Researcher: The target is a DUF2520 domain-containing protein from Actinomycetota, and the site is a mostly helical surface that mixes nonpolar, polar and charged side chains.

The target sequence is: MTTDLVLVAPREIVDVVAQASQVLSCEASLASSLAQDITYCQVHHGNGVKAFLQLAAQGPEVFVSTLKTAQELQVANRYQFSWANPILFALLARLLNERGNQGFIWENQNAAATGTDLVPGLELVAGSTPSATPNVMQQALAQGVSLDKKTWVSLTEIARSFLTAEATLDANQPVEA

The starting minibinder, 64 residues long, is: SLFEMFELFFDIIKNDDKKNQKNGLKFLKKLFKKRKDELSEEEKKEVRKHAFELGVDFDSEDFN

Backbone model:
């Protein structure tokens, strides 16, 4: 019972996270970016979906503001980051990989970090573009991603339930002017 | 189910820091007020109990 696992395709994680994000009042482009971040973290580091649930549990206002804060990592001429409210690693992992592809790495990144770890700040330094993680994404595409069943069910419930009452009220208001 | 979603969110936030608990309880109180008619009397009682254990009265007009 406590060890129940499900196998989920990476594309399905992307789709369900994007839907759940929009239920929480996230605009479509930000929801799509977050879905990629969560899926990347789940595949490469673990606990991506659990981190999404932790953030979602704080409500849509905190959810959206935190996502926008994490996007500071994409600013090309910025290399030092300090956050009064530490950011879940799940929101940073894919962005860190992208900055590494541009020649700027978090040199002391904890290799054992998972999506639920909190990051109070970091410094990017000039460094080697990280090598592609060997076979991890290809394994996930071929075999699926193993997740705790309760975690997956909870994610799908957010995507479905908020459309029927709370999210429908928010969705009936303009999302973007 | 909606009750299972409340139970999940309470499990998540009870082990989080106090700021995140406050944010989560504020959200859950708003959700409870809007959707409590979907819960049985027993389920409502359990939700109120969990909120009280974290220091919030979901029936009050203000959030603590």
């Amino acid at each position: 019972m406590t060890t129940d696992l499900v196998l989920v395709a990476p594309r399905e994680i992307v789709d369900v996270v994007a839907q759940a994000s929009q239920v929480l009042s996230c605009e479509a482009s930000l929801a799509s970016s977050l879905a990629q971040d969560i899926t990347y973290c789940q595949v490469h580091h673990g606990n991506g979906v659990k981190a999404f649930l932790q953030l979602a549990a704080q409500g849509p206002e905190v959810f959206v503001s935190t996502l926008k804060t994490a996007q500071e990592l994409q600013v090309a001429n910025r290399y030092q980051f300090s956050w009064a409210n530490p950011i879940l690693f799940a929101l940073l992992a894919r962005l860190l990989n992208e900055r590494g592809n541009q020649g700027f790495i978090w040199e002391n990144q904890n290799a054992a970090a998972t999506g639920t770890d909190l990051v109070p700040g970091l410094e990017l330094v000039a460094g080697s573009t990280p090598s592609a993680t060997p076979n991890v994404m290809q394994q996930a595409l071929a075999q699926g991603v193993s997740l705790d069943k309760k975690t997956w069910v909870s994610l799908t419930e957010i995507a479905r339930s908020f459309l029927t009452a709370e999210a429908t009220l928010d969705a009936n208001q303009p999302v973007e002017a | 189910s909606l009750f299972e979603m409340f139970e999940l969110f309470f499990d998540i936030i009870k082990n989080d820091d106090k700021k995140n608990q406050k944010n989560g309880l504020k959200f859950l109180k708003k959700l409870f007020k809007k959707r409590k008619d979907e819960l049985s009397e027993e389920e409502k009682k359990e939700v109120r109990k969990h909120a009280f254990e974290l220091g919030v009265d979901f029936d009050s007009e203000d959030f603590n």

How do the two meet?

Modeller: All structures and outcomes here are computed predictions, not assay measurements. On binder helix 1, M5, L8, F9 and I12 cover a target patch that includes L53, A57, S154 and I158. On helix 2, N20, N23 and F27 gather around target Q58, while K19 hydrogen-bonds to target N85 and K34 forms a salt bridge with target E166. This design is our first reference, the running best against which a mutant is compared.

Researcher: What does N23G do in binder helix 2?

Modeller: Predicted affinity rises sharply, and this mutant becomes the reference. The asparagine hydrogen-bonds to target Q58 and lies against Q58 and V62, whereas glycine only grazes Q58, G59 and P60. Removing the side chain may let the binder settle better, since the pose shifts. Binder L2 gains a backbone hydrogen bond to target E157, M5 reaches target S154, and F9 reaches target L53. Binder M5, L8 and K19 lose their respective contacts with target F162, S154 and N85.

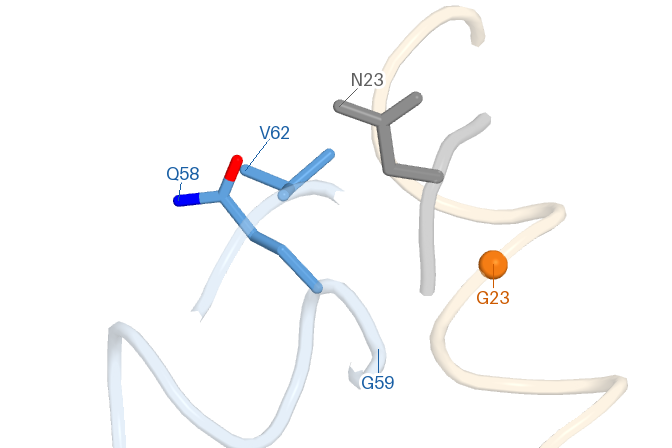
N23G beside target Q58, G59 and V62, with the old side chain gray, the new residue orange and target residues blue. The close-ups each come from a single predicted structure, whose polar contacts are dashed; the text goes by what most predictions agree on, which may be fewer bonds.

Researcher: With G23 in place, what about K34A, further along that helix?

Modeller: Predicted affinity is about the same, so the reference stays. In the shifted pose the lysine rests against target A165, and alanine makes no lasting contact, which suggests that this packing contributes little.

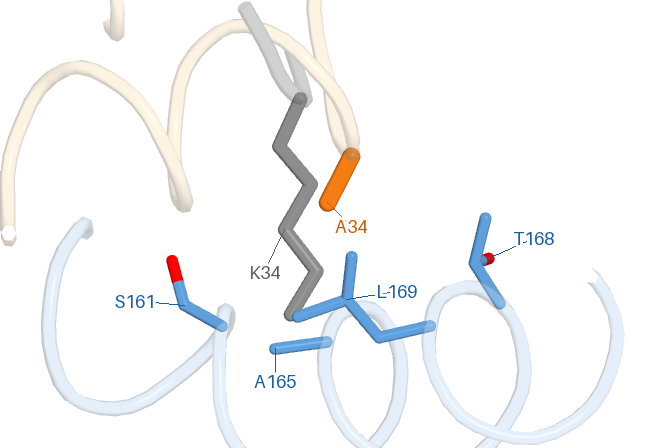
K34A with target S161, A165, T168 and L169.

Researcher: And E38M, also in helix 2?

Modeller: The modelled interface deteriorates, and E38 is kept. The glutamate forms a salt bridge with target R160, although it sits near the like charge of target E157. Methionine finds no stable partner, and the binder also loses the L2 hydrogen bond and the packing of its R35 against R160. A nonpolar side chain may suit this charged area poorly, but the cost cannot be pinned on the salt bridge alone.

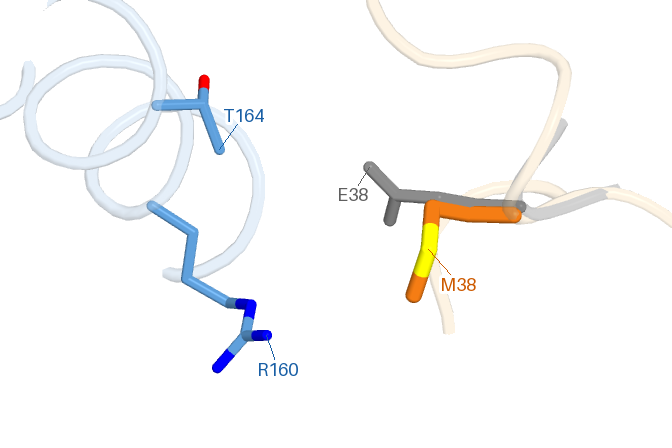
E38M with target R160 and T164.

Researcher: How does R35Y fare, a helical turn away?

Modeller: Predicted affinity is far lower, so arginine stays. Binder R35 makes a salt bridge with target E157, hydrogen-bonds to that residue's backbone and to target S161, and lies along target R160 despite their like charges. Tyrosine has no positive charge and probably cannot reproduce this network. The mutant cannot be placed reliably, so its contacts are unknown.

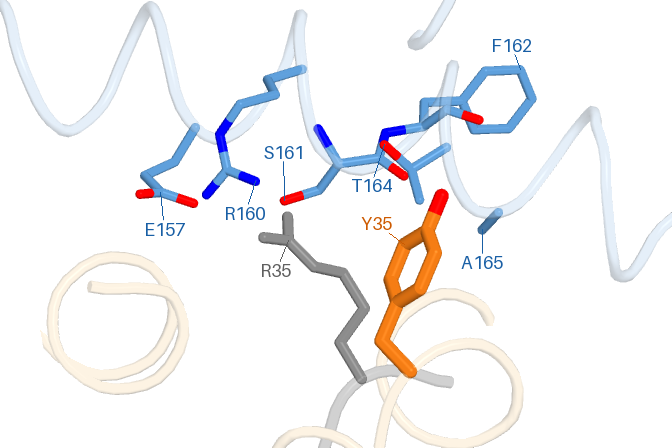
R35Y among target E157, R160, S161, F162, T164 and A165.

Researcher: What about R35F?

Modeller: It is expected to hurt badly and is set aside. Phenylalanine leans on target S161, but its ring can supply neither the salt bridge nor the hydrogen bonds. Binder E38 is no longer close to target E157, yet any relief from repulsion fails to compensate. Both aromatic mutants point to a need for arginine's polar interactions.

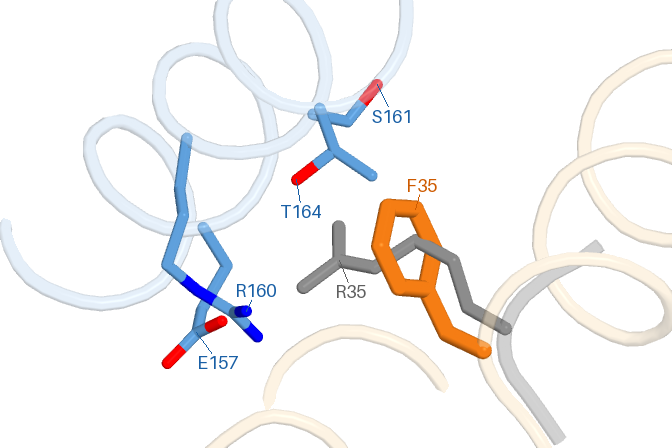
R35F with target E157, R160, S161 and T164.

Researcher: Over in binder helix 1, what happens with F9M?

Modeller: The modelled interface improves, and the reference now carries F9M along with N23G. Both side chains touch target L53, A56, A57 and I158, so the partners alone don't explain the gain. Flexible methionine may fit this nonpolar patch more comfortably than a rigid ring. Binder K34 also gains a hydrogen bond to the backbone of target S161.

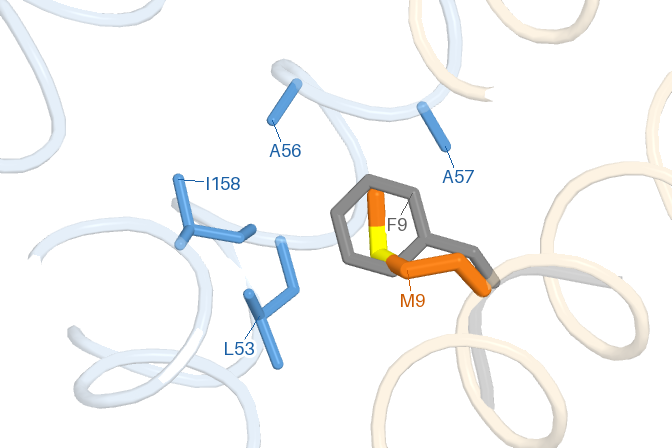
F9M against target L53, A56, A57 and I158.

Researcher: And S1I, in the loop at the binder's N-terminus?

Modeller: Predicted affinity falls, so serine is retained. Serine only brushes target V153 and E157, while isoleucine sits against both, but neighbouring binder L2 loses its backbone hydrogen bond to E157. One possibility is that isoleucine, which branches close to the backbone, is awkward to accommodate here.

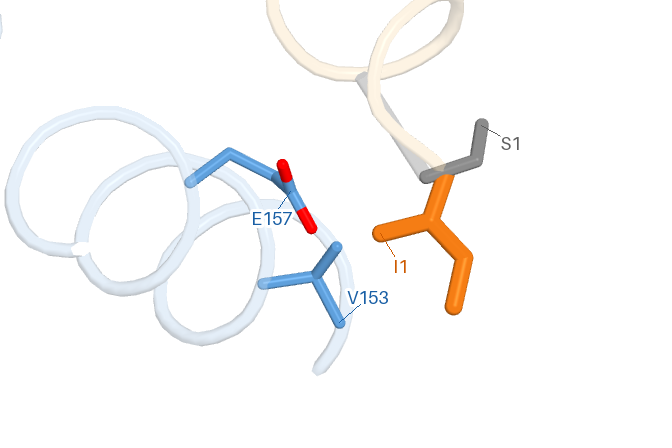
S1I beside target V153 and E157.

Researcher: What does I12L do in helix 1?

Modeller: It leaves predicted affinity essentially level and is not adopted. Leucine keeps isoleucine's contacts with target L53 and Q54 but loses A57, while binder D16 gains a hydrogen bond to target Q58. The position seems to accept either aliphatic shape.

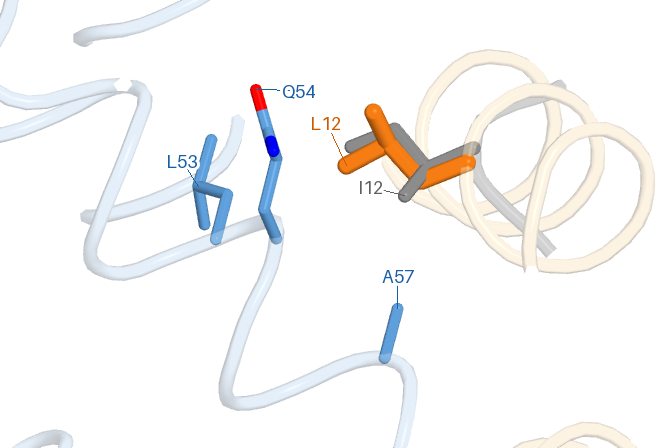
I12L with target L53, Q54 and A57.

Researcher: How about F27V in helix 2?

Modeller: The modelled interface deteriorates severely, and F27 stays. Its ring spans target V23, L24 and P60, whereas valine reaches only L24 and is probably too short to cover that nonpolar surface. New hydrogen bonds, from binder D16 to target Q58 and between the backbones of binder G24 and target A57, do not make up the loss.

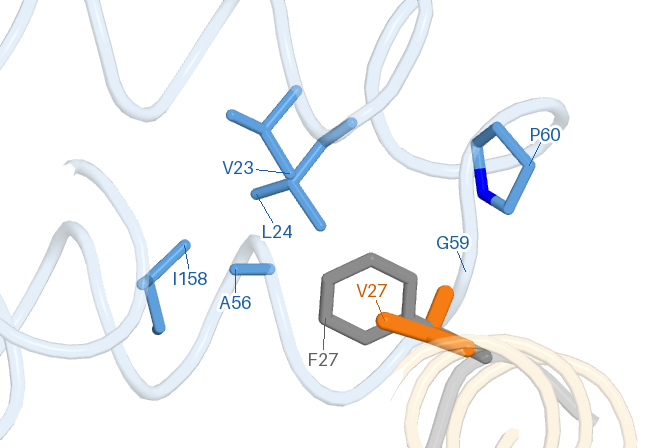
F27V among target V23, L24, A56, G59, P60 and I158.

Researcher: Returning to binder position 34, what does K34F give?

Modeller: Predicted affinity hardly moves, and the reference is unchanged. The lysine now hydrogen-bonds to the backbone of target S161 and contacts T164 and A165. Phenylalanine lies against target T164 and T168 instead, and binder R35 shifts its packing from target R160 to S161. The two arrangements appear roughly equivalent.

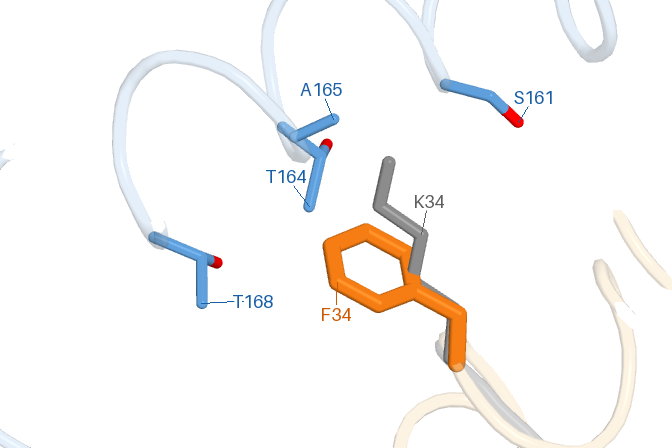
K34F with target S161, T164, A165 and T168.

Researcher: And S1L at the N-terminus?

Modeller: It is expected neither to help nor to hurt, so serine remains. Like isoleucine, leucine adds packing against target V153 and E157 while the binder's L2 hydrogen bond disappears. Binder K34 also lets go of target S161 and A165. The contacts don't explain why leucine is tolerated better, though its branching further from the backbone may matter.

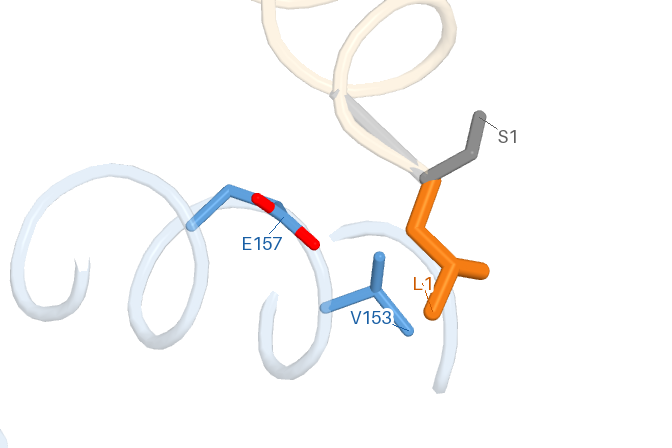
S1L beside target V153 and E157.

Researcher: What happens with M9R in helix 1?

Modeller: Predicted affinity falls steeply, and methionine is kept. It nestles among target L53, A56, A57 and I158, where burying a charge would probably be costly. That is an inference from the reference, because the arginine mutant has no trustworthy placement on the target.

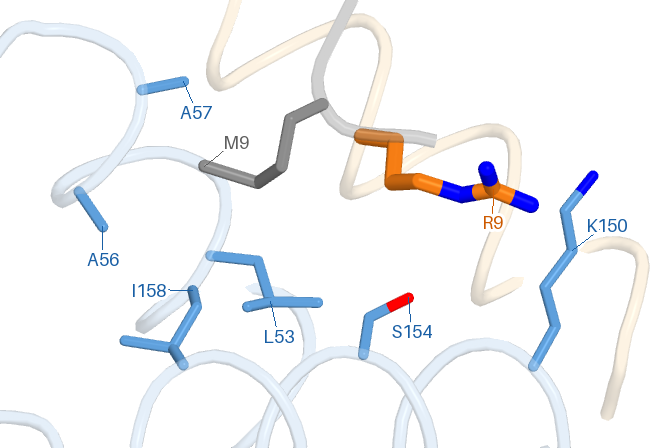
M9R laid onto the reference pose, with target L53, A56, A57, K150, S154 and I158.

Researcher: What about E38Q in helix 2?

Modeller: The modelled interface holds about steady, and the reference stands. Glutamine gives up the salt bridge to target R160 and only skims target T164, and binder R35 no longer rests against R160. The like-charge pairing with target E157 goes too, which may offset those losses. Set beside E38M, this suggests that polarity matters more here than charge.

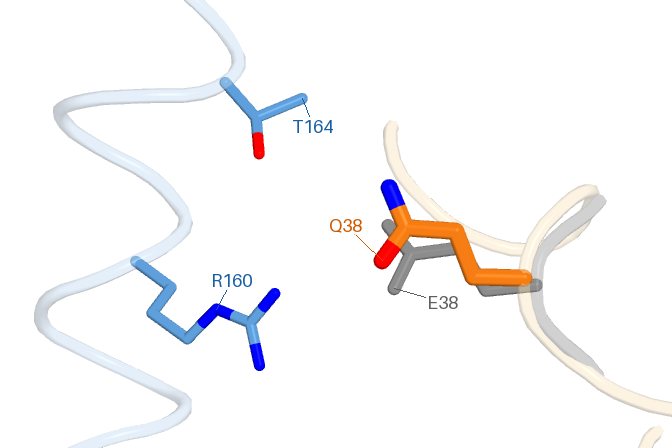
E38Q with target R160 and T164.

Researcher: And K34Q, on the same helix?

Modeller: There is no real change in predicted affinity, so lysine stays. Glutamine trades lysine's hydrogen bond and packing for a faint contact with target S161. Meanwhile binder D16 bonds to target Q58, and binder R35 settles against S161. With alanine and phenylalanine also tolerated, position 34 looks permissive.

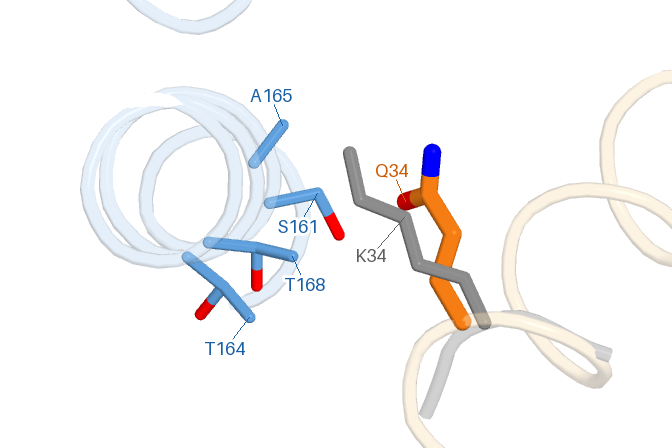
K34Q with target S161, T164, A165 and T168.

Researcher: How does M5L fare in helix 1?

Modeller: Predicted affinity is lower, and the mutation is dropped. Leucine touches the same target residues as methionine: S154, E157 and I158. However, binder M9 loses target L53 and I158, and binder N20 loses target Q58, although binder G24 gains a backbone hydrogen bond with Q58. The branched side chain may nudge the helix and loosen the packing nearby.

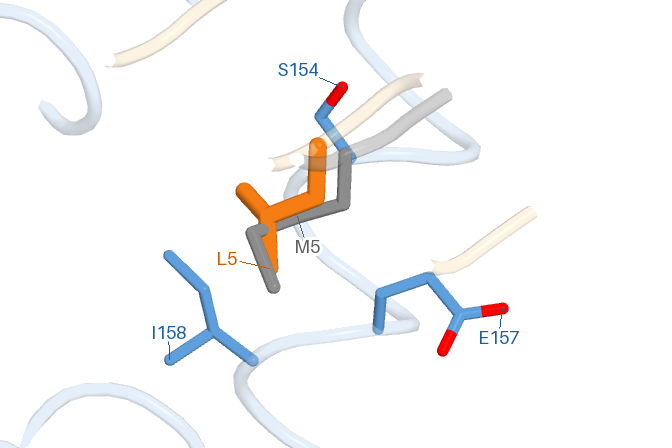
M5L against target S154, E157 and I158.

Researcher: What does L31M do in helix 2?

Modeller: Predicted affinity is much the same, so leucine is retained. Leucine makes only glancing contact with target V23 and S161, and methionine adds an equally light touch on target I158. Neither seems to engage the target closely.

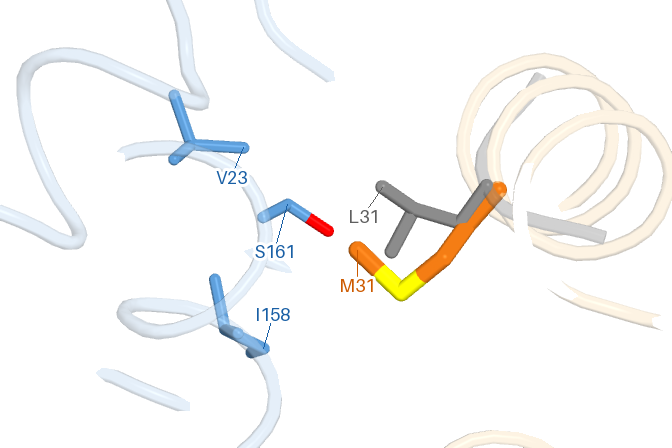
L31M near target V23, I158 and S161.

Researcher: Which design is best overall?

Modeller: The one carrying N23G and F9M. Its interface is confidently modelled, and its predicted affinity is far higher than that of the starting design.

Its sequence is: SLFEMFELMFDIIKNDDKKNQKGGLKFLKKLFKKRKDELSEEEKKEVRKHAFELGVDFDSEDFN

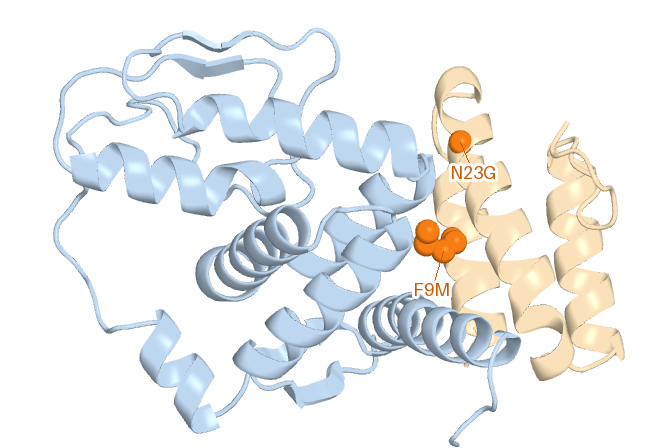
The whole final complex, with the target pale blue, the binder pale orange and the changes N23G and F9M as orange spheres.

Researcher: So what does this target want from a binder?

Modeller: The predictions favor well-fitted nonpolar packing beside a charged anchor. On binder helix 1, that means flexible methionines at positions 5 and 9, which meet at target I158, and isoleucine or leucine at 12 against target L53 and Q54. On helix 2, they favor glycine over asparagine at 23, a large nonpolar side chain such as phenylalanine at 27 across target V23, L24 and P60, and arginine at 35 to engage target E157 and S161. Binder position 38 does better with a polar residue, while 34 accepts varied side chains and 31 takes leucine or methionine.

The binder changes they disfavor most are arginine at 9, a short side chain like valine at 27 and an aromatic ring at 35. Leucine at 5, isoleucine at 1 and methionine at 38 carry smaller predicted costs and are also best avoided.